# Fitting a nanobody to a DUF1090 domain-containing protein

A helical surface crowded with both acidic and basic side chains is hard to grip, because a binder must replace the water around those charges while finding the few nonpolar spots between them. This site, on a DUF1090 domain-containing protein from Pseudomonadota, is such a surface. Every structure here is predicted, and every binding outcome is inferred from those models rather than measured.

Target sequence: MKLAFKALLLVSLASPLYCAAQSKGCDAKRSSIEQEIAYARAHGNANRVDGLETALARLNANCTDESLKSEAQRKVAAAQKKLDERQHDLQKAKSEGKSAKKIAERQHKVDEAHADLERAQTEANE

Starting nanobody: QVQLVESGGGLAKPGGSLRLSCVATGTLSGLSSMGWYRQAPGKDRELVAEIFDSGVTLYADSVKGRFTISRDDAKNAVYLQMSDLKSEDTAVYYCNIRRVYLDRGRRVVSDYWGQGTRVTVSS

Structure prediction before any mutation:
């Protein structure tokens, strides 16, 4: 009994390459500020234009894609540290025989810190 | 020392077209925007169009849909394509290059201006 597997030739589906990723690079930040300047100037908001021009100058002087990545990694490290602290508090409460209510409160803080860490990790990989 | 050289002005009939050009000499790092202003006799200088480093544009309401600003950073040039010209477009047109930067933490604005090119729209 022979099962005839016809070799299916590779069907190349051209995936649509529409912009699905949100850019957070320095060029995107620059363009965003420039759009705000154009809007503020069109509406006669001179003081807002001055503040936005200062922000643009600061961005141009200080922003690199590496500096943005470093800040995201620092946020991940801070969130990890907080999770470790909450886990320690939970284990200590268990070992000291605290009430079920106290343990549940500590578990909730662990769950919150874990969600915060996952969010920070997602933003760092974007 | 930045110098701006303007060209393309002249006489046009209503409904006609002109293309203004402005080429900057010198190093222009830190540019925030390039633009065109105009001044008619007896009026204040007004913004016509501005284009930012990212390509963001701003137009005066009176020229929207008729004028197009563009830039060529390789040539340090800014252009104004003027179409459907009207008599109220008669003015001296000035190229502007604007730099905004920090000097010791303080905002500094440097505006560079061309000497102007005259546009006259008449029958």
């Amino acid at each position: 009994m022979k099962l005839a597997f016809k070799a299916l030739l590779l069907v190349s589906l051209a995936s649509p390459l529409y912009c699905a990723a949100q850019s957070k690079g320095c060029d995107a930040k620059r363009s965003s500020i420039e759009q705000e300047i154009a809007y503020a100037r069109a509406h006669g908001n001179a003081n807002r234009v001055d503040g936005l021009e200062t922000a643009l100058a600061r961005l141009n002087a200080n922003c690199t894609d590496e500096s943005l990545k470093s800040e995201a990694q620092r946020k991940v490290a801070a969130a990890q540290k907080k999770l470790d602290e909450r886990q320690h508090d939970l284990q200590k409460a268990k070992s000291e025989g605290k009430s079920a209510k106290k343990i549940a409160e500590r578990q909730h803080k662990v769950d919150e810190a874990h969600a915060d860490l996952e969010r920070a990790q997602t933003e760092a990989n974007e | 020392q930045v110098q701006l050289v303007e060209s393309g002005g002249g006489l046009a009939k209503p409904g006609g077209s002109l293309r203004l050009s402005c080429v900057a000499t010198g190093t222009l790092s830190g540019l925030s925007s390039m633009g065109w202003y105009r001044q008619a006799p007896g009026k204040d200088r007004e913004l016509v169009a501005e284009i930012f480093d990212s390509g963001v544009t701003l137009y005066a309401d009176s020229v929207k849909g008729r004028f197009t600003i563009s830039r060529d950073d390789a040539k340090n040039a800014v252009y104004l394509q003027m179409s459907d010209l009207k008599s109220e477009d008669t003015a001296v047109y000035y190229c502007n290059i604007r730099r905004v930067y920090l000097d010791r933490g303080r905002r500094v604005v440097s505006d560079y201006w061309g000497q102007g090119t005259r546009v006259t729209v008449s029958s």

Numbering is sequential along each chain and follows no antibody scheme. At the start, the binder's CDR2 loop lies along target residues S31 to R41, and its CDR3 loop mainly along target D50 to R58.

1. Is binding impaired by L58I with V100L? Yes, it is predicted to be, so the starting design stays. Binder L58 originally rests on target A38 and R41, and binder V100 on target E53. The mutant has no reliable pose. Both mutations move a side chain's branch point, which may spoil the fit, but their effects cannot be separated.

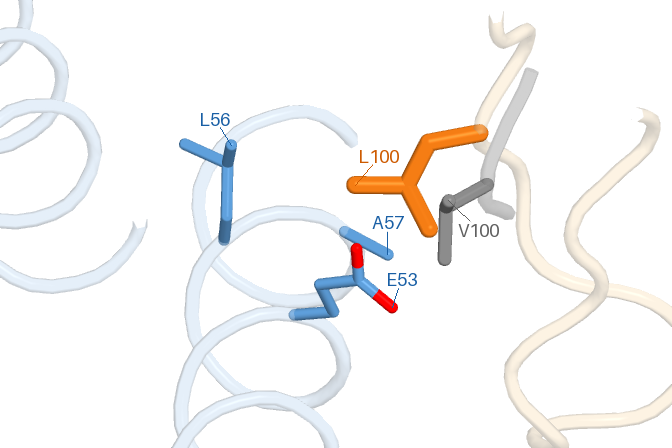
Binder mutation V100L beside target E53, L56 and A57, with the old side chain gray, the new one orange and target residues blue. Dashes in these pictures mark polar contacts in a single prediction; the text follows the consensus of the predictions, so the two can differ.

2. What happens to binding in the R107K mutant? Predicted binding goes up, making this the best design so far. Binder R107 forms salt bridges with target D50 and E53. Lysine keeps the first and lies against target E53, T54 and A57. Binder R98 loses its bridge to target E53, but binder V100 and L102 gain contacts with target A57 and A61, respectively. The slimmer cation may let the loop settle closer.

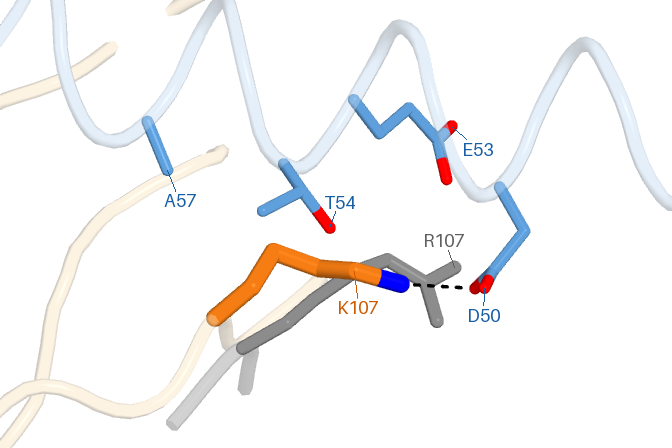
Binder mutation R107K with target D50, E53, T54 and A57.

3. What would you expect from F52D, L58M, R98Y and V100H together? Expect much weaker binding, so none is kept. Binder F52 had covered target E34, I37 and A38, and binder V100 target E53, L56 and A57. No dependable pose remains. Placing an acid beside target E34 is one plausible cause among four changes.

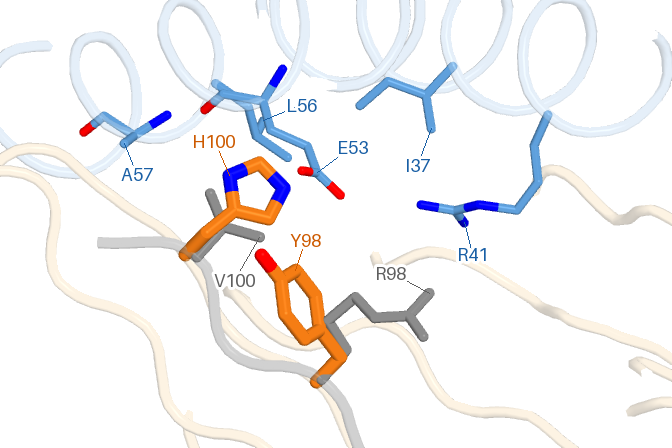
Binder mutations V100H and R98Y, laid onto the earlier pose, with target I37, R41, E53, L56 and A57.

4. Does F52Y strengthen, weaken or preserve binding? It preserves it, by the computed estimate, and is not adopted. Tyrosine still covers target E34 and I37 but leaves A38, while binder Y37 gains a hydrogen bond to target R41 and binder R98 regains its bridge to target E53. Either aromatic ring seems to serve.

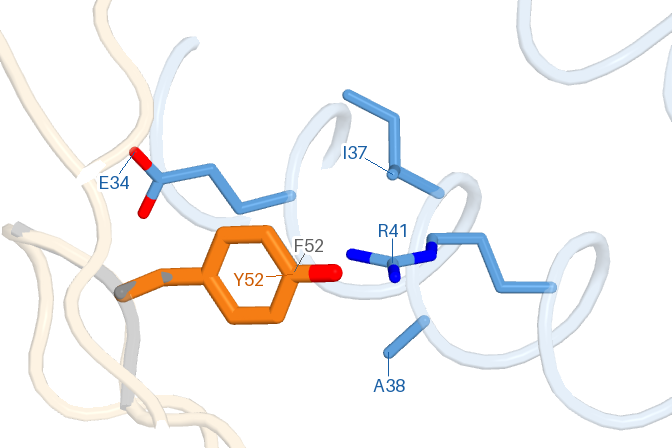
Binder mutation F52Y in the new pose, with target E34, I37, A38 and R41.

5. Does L102S impair binding? Yes, in the prediction, so leucine stays. Binder L102 spans target A57, R58 and A61, whereas serine reaches only A57 and the pose shifts. The two alanines offer a nonpolar patch that a short, polar side chain probably covers poorly.

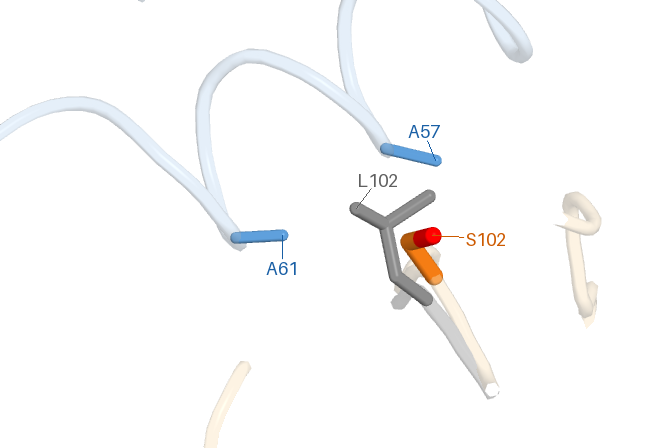
Binder mutation L102S in the new pose, with target A57 and A61.

6. How does binding respond to V56M with Y101S? It is predicted to fall sharply, and both are discarded. Beforehand, binder V56 leans on target Q35 and binder Y101 only grazes target A57. The mutant cannot be placed with confidence, and those modest contacts do not explain so large a loss.

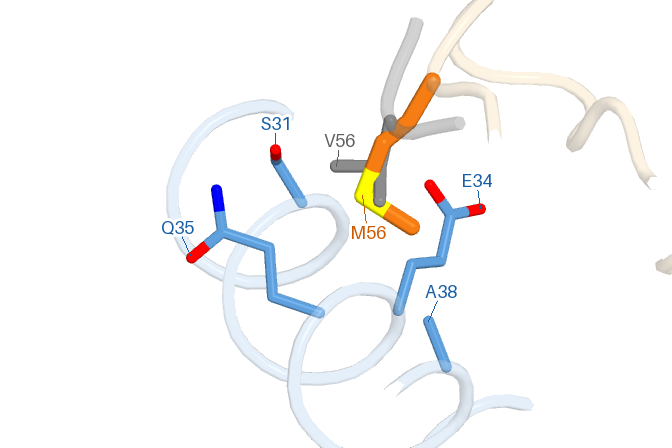
Binder mutation V56M near target S31, E34, Q35 and A38.

7. What should you expect from E50V, F52Y, D53E and R98G? Expect weaker binding, leaving the best design so far unchanged. The mutant's pose is uncertain, but valine cannot keep the salt bridge from binder E50 to target R41, and glycine may loosen CDR3. F52Y is tolerated alone, so suspicion falls on the other mutations or the combination.

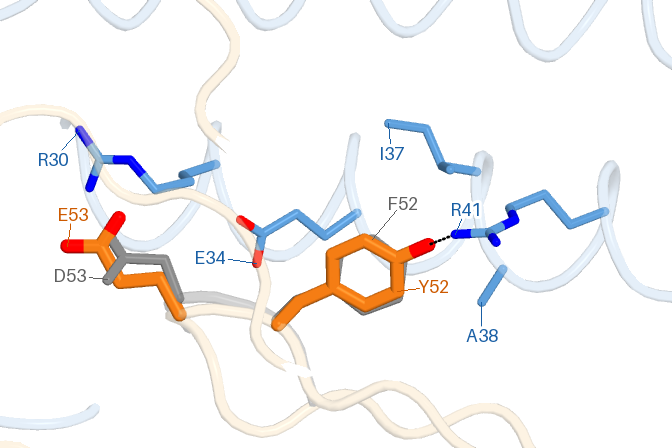
Binder mutations F52Y and D53E with target R30, E34, I37, A38 and R41.

8. What is your best estimate for S32H with L102Q? Modelled binding weakens greatly, and neither is kept. Binder S32 had no steady contact, while binder L102 covered target A57, R58 and A61. No clear pose emerges. A polar residue at binder position 102 may again be costly, though histidine could contribute.

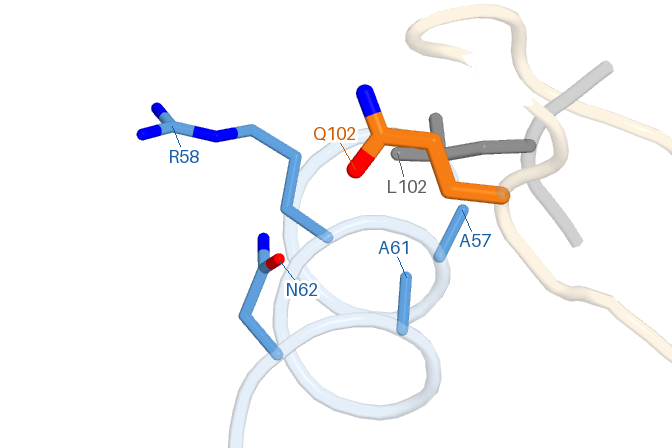
Binder mutation L102Q beside target A57, R58, A61 and N62.

9. Is binding impaired by V56Q with V100S? Yes, severely in the prediction, so both valines stay. Binder V56 had touched target Q35, and binder V100 target E53, L56 and A57. The mutant finds no convincing pose, perhaps because two polar side chains replace compact nonpolar ones.

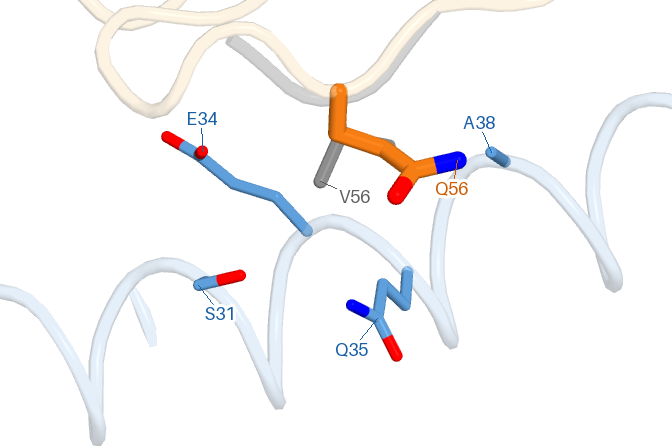
Binder mutation V56Q, laid onto the earlier pose, with target S31, E34, Q35 and A38.

10. What happens to binding with V100Y? It is predicted to go down, and valine remains. Tyrosine keeps valine's contacts with target E53, L56, A57 and N60 and adds a hydrogen bond to target R41. New contacts appear with target Q80 and H88, but binder F52 leaves target A38. The contacts do not readily explain the decline.

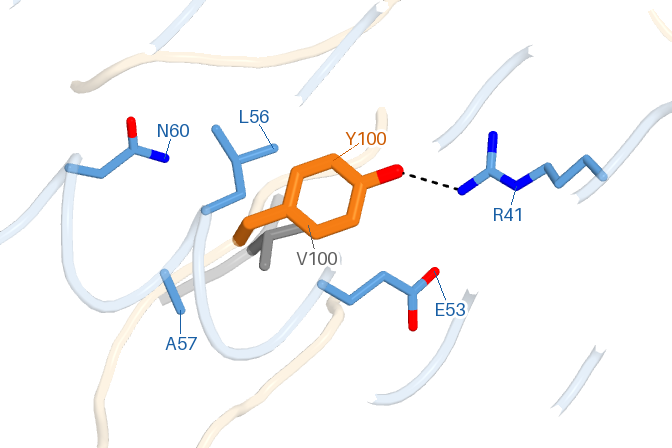
Binder mutation V100Y in the new pose, with target R41, E53, L56, A57 and N60.

11. What would you expect if D53K and S54T were applied? Expect stronger binding, and both carry forward. Binder T54 retains serine's hydrogen bonds to target E34, adds one to target S31 and nestles against target R30 and E34. Binder D53 had only skimmed the target, whereas K53 makes a backbone hydrogen bond to target E34, despite nearing the positive target R30. Threonine's extra methyl group and the removal of an acid near target E34 may both help.

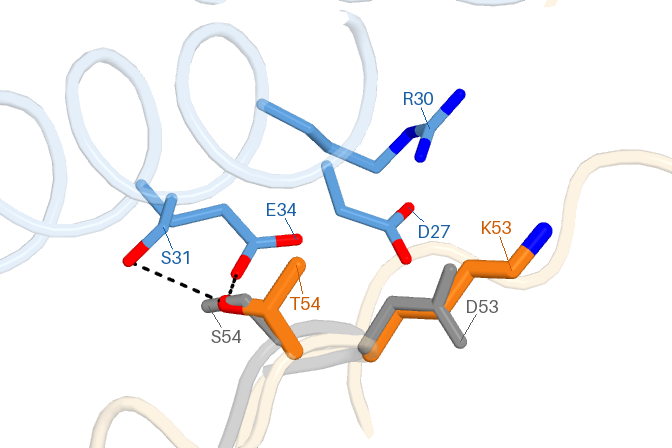
Binder mutations S54T and D53K with target D27, R30, S31 and E34.

12. Do S32A and R98I strengthen, weaken or preserve binding? They greatly weaken it, by this prediction, and are dropped. Binder S32 had only brushed target E34 and L56, and binder R98 sat near the like charge of target R41. Removing that repulsion sounds helpful, yet no reliable pose results. The contacts leave this unexplained.

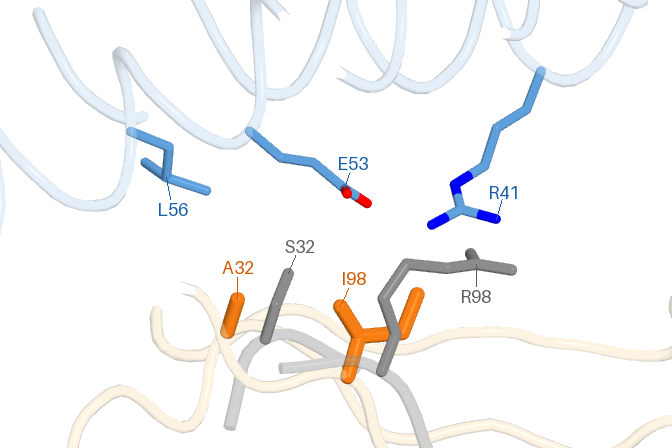
Binder mutations R98I and S32A with target R41, E53 and L56.

13. Does V56T with K107N impair binding? Yes, the predicted loss is large, and neither is retained. Binder T56 touches target E34 and Q35 just as valine does. Binder N107 still meets target T54 and A57 but loses lysine's salt bridge to target D50, and both it and binder V100 lose contact with target E53. The missing positive charge is the likelier cause, though it is not isolated.

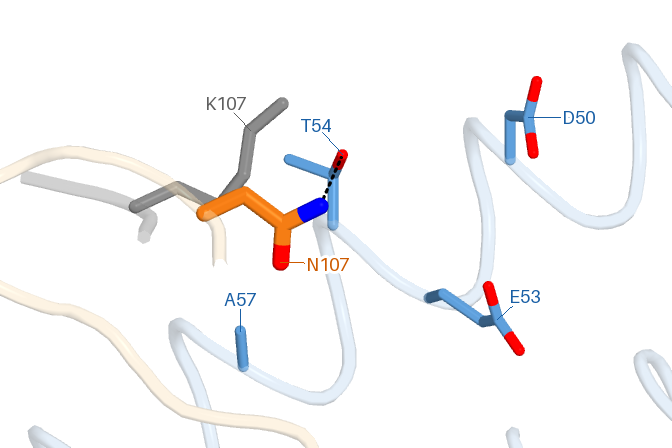
Binder mutation K107N with target D50, E53, T54 and A57.

14. What becomes of binding in the F52L mutant? It drops steeply in the model, so phenylalanine stays. Of target E34, I37 and A38, leucine reaches only E34, and binder L58 also comes away from target A38 and R41. Since tyrosine is tolerated, a broad, flat ring appears to matter more than nonpolar character alone.

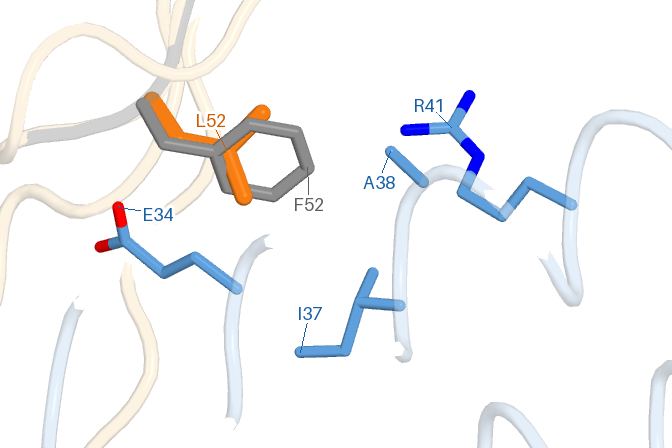
Binder mutation F52L beside target E34, I37, A38 and R41.

15. What would you expect from E50D? Expect roughly unchanged binding, so the best design so far stands. The shorter acid keeps the salt bridge to target R41. Binder Y37 gains a hydrogen bond to that arginine, and binder R98 trades its closeness to it for a bridge to target E53, with no clear net benefit.

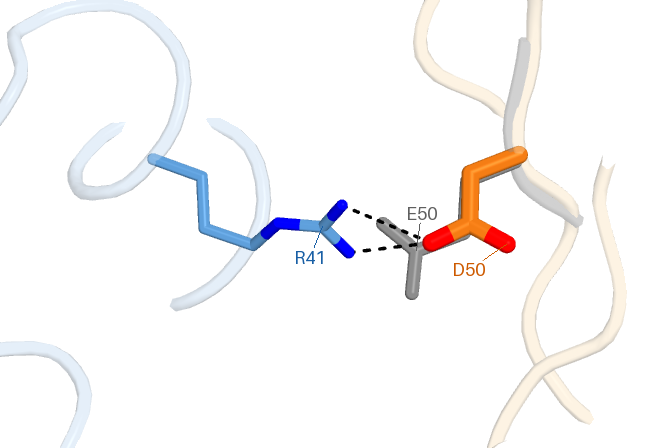
Binder mutation E50D beside target R41.

16. What is your best estimate for S29Y, E50D, F52Y and V109A together? Predicted binding strengthens, and all four are kept. Binder D50 maintains the bridge to target R41, which gains hydrogen bonds from binder Y52 and Y37. Binder R98 and K107 now both pair with target E53. Binder A109 touches that glutamate less than valine did, perhaps making room, while binder position 29 still has no steady contact. E50D and F52Y each changed little alone, so the gain may come from their pairing or from the other mutations.

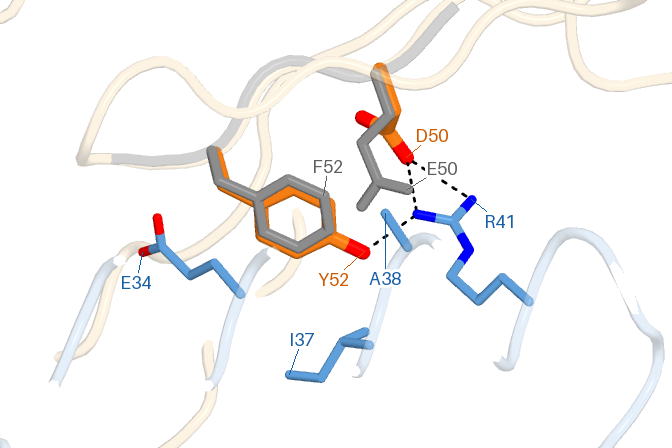
Binder mutations F52Y and E50D with target E34, I37, A38 and R41.

The best design overall carries S29Y, E50D, F52Y, D53K, S54T, R107K and V109A. It is predicted to bind far better than the starting nanobody, through a confidently modelled interface.

Final sequence: QVQLVESGGGLAKPGGSLRLSCVATGTLYGLSSMGWYRQAPGKDRELVADIYKTGVTLYADSVKGRFTISRDDAKNAVYLQMSDLKSEDTAVYYCNIRRVYLDRGRKVASDYWGQGTRVTVSS

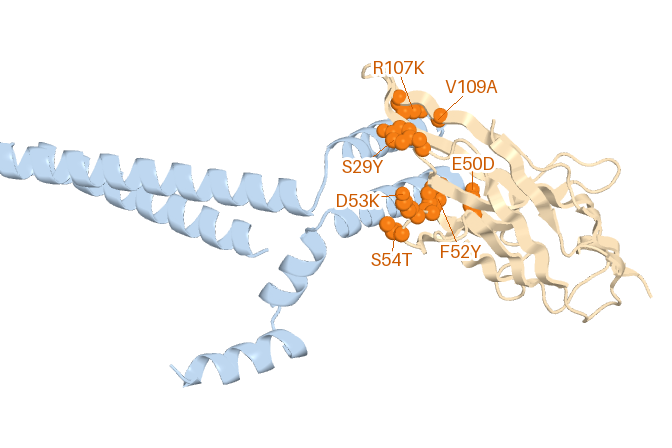
The whole final complex, with the target pale blue, the binder pale orange and side chains that differ from the start as orange spheres.

Against this target, the predictions favor matched charges supported by close nonpolar contact. In the binder's CDR2, that means an acid at position 50 for target R41, an aromatic ring at 52 over target E34 and I37, and lysine with threonine at 53 and 54 near target S31 and E34. In CDR3, it means lysine at 107 and arginine at 98 facing the acidic patch of target D50 and E53, a compact valine at 100, and leucine at 102 over target A57 and R58.

The predictions disfavor leucine at binder position 52, tyrosine at 100 and serine at 102. Less certainly, because the evidence comes from combined mutations, they also argue against removing the binder's charges at 50, 98 and 107 or replacing its V56 and L58.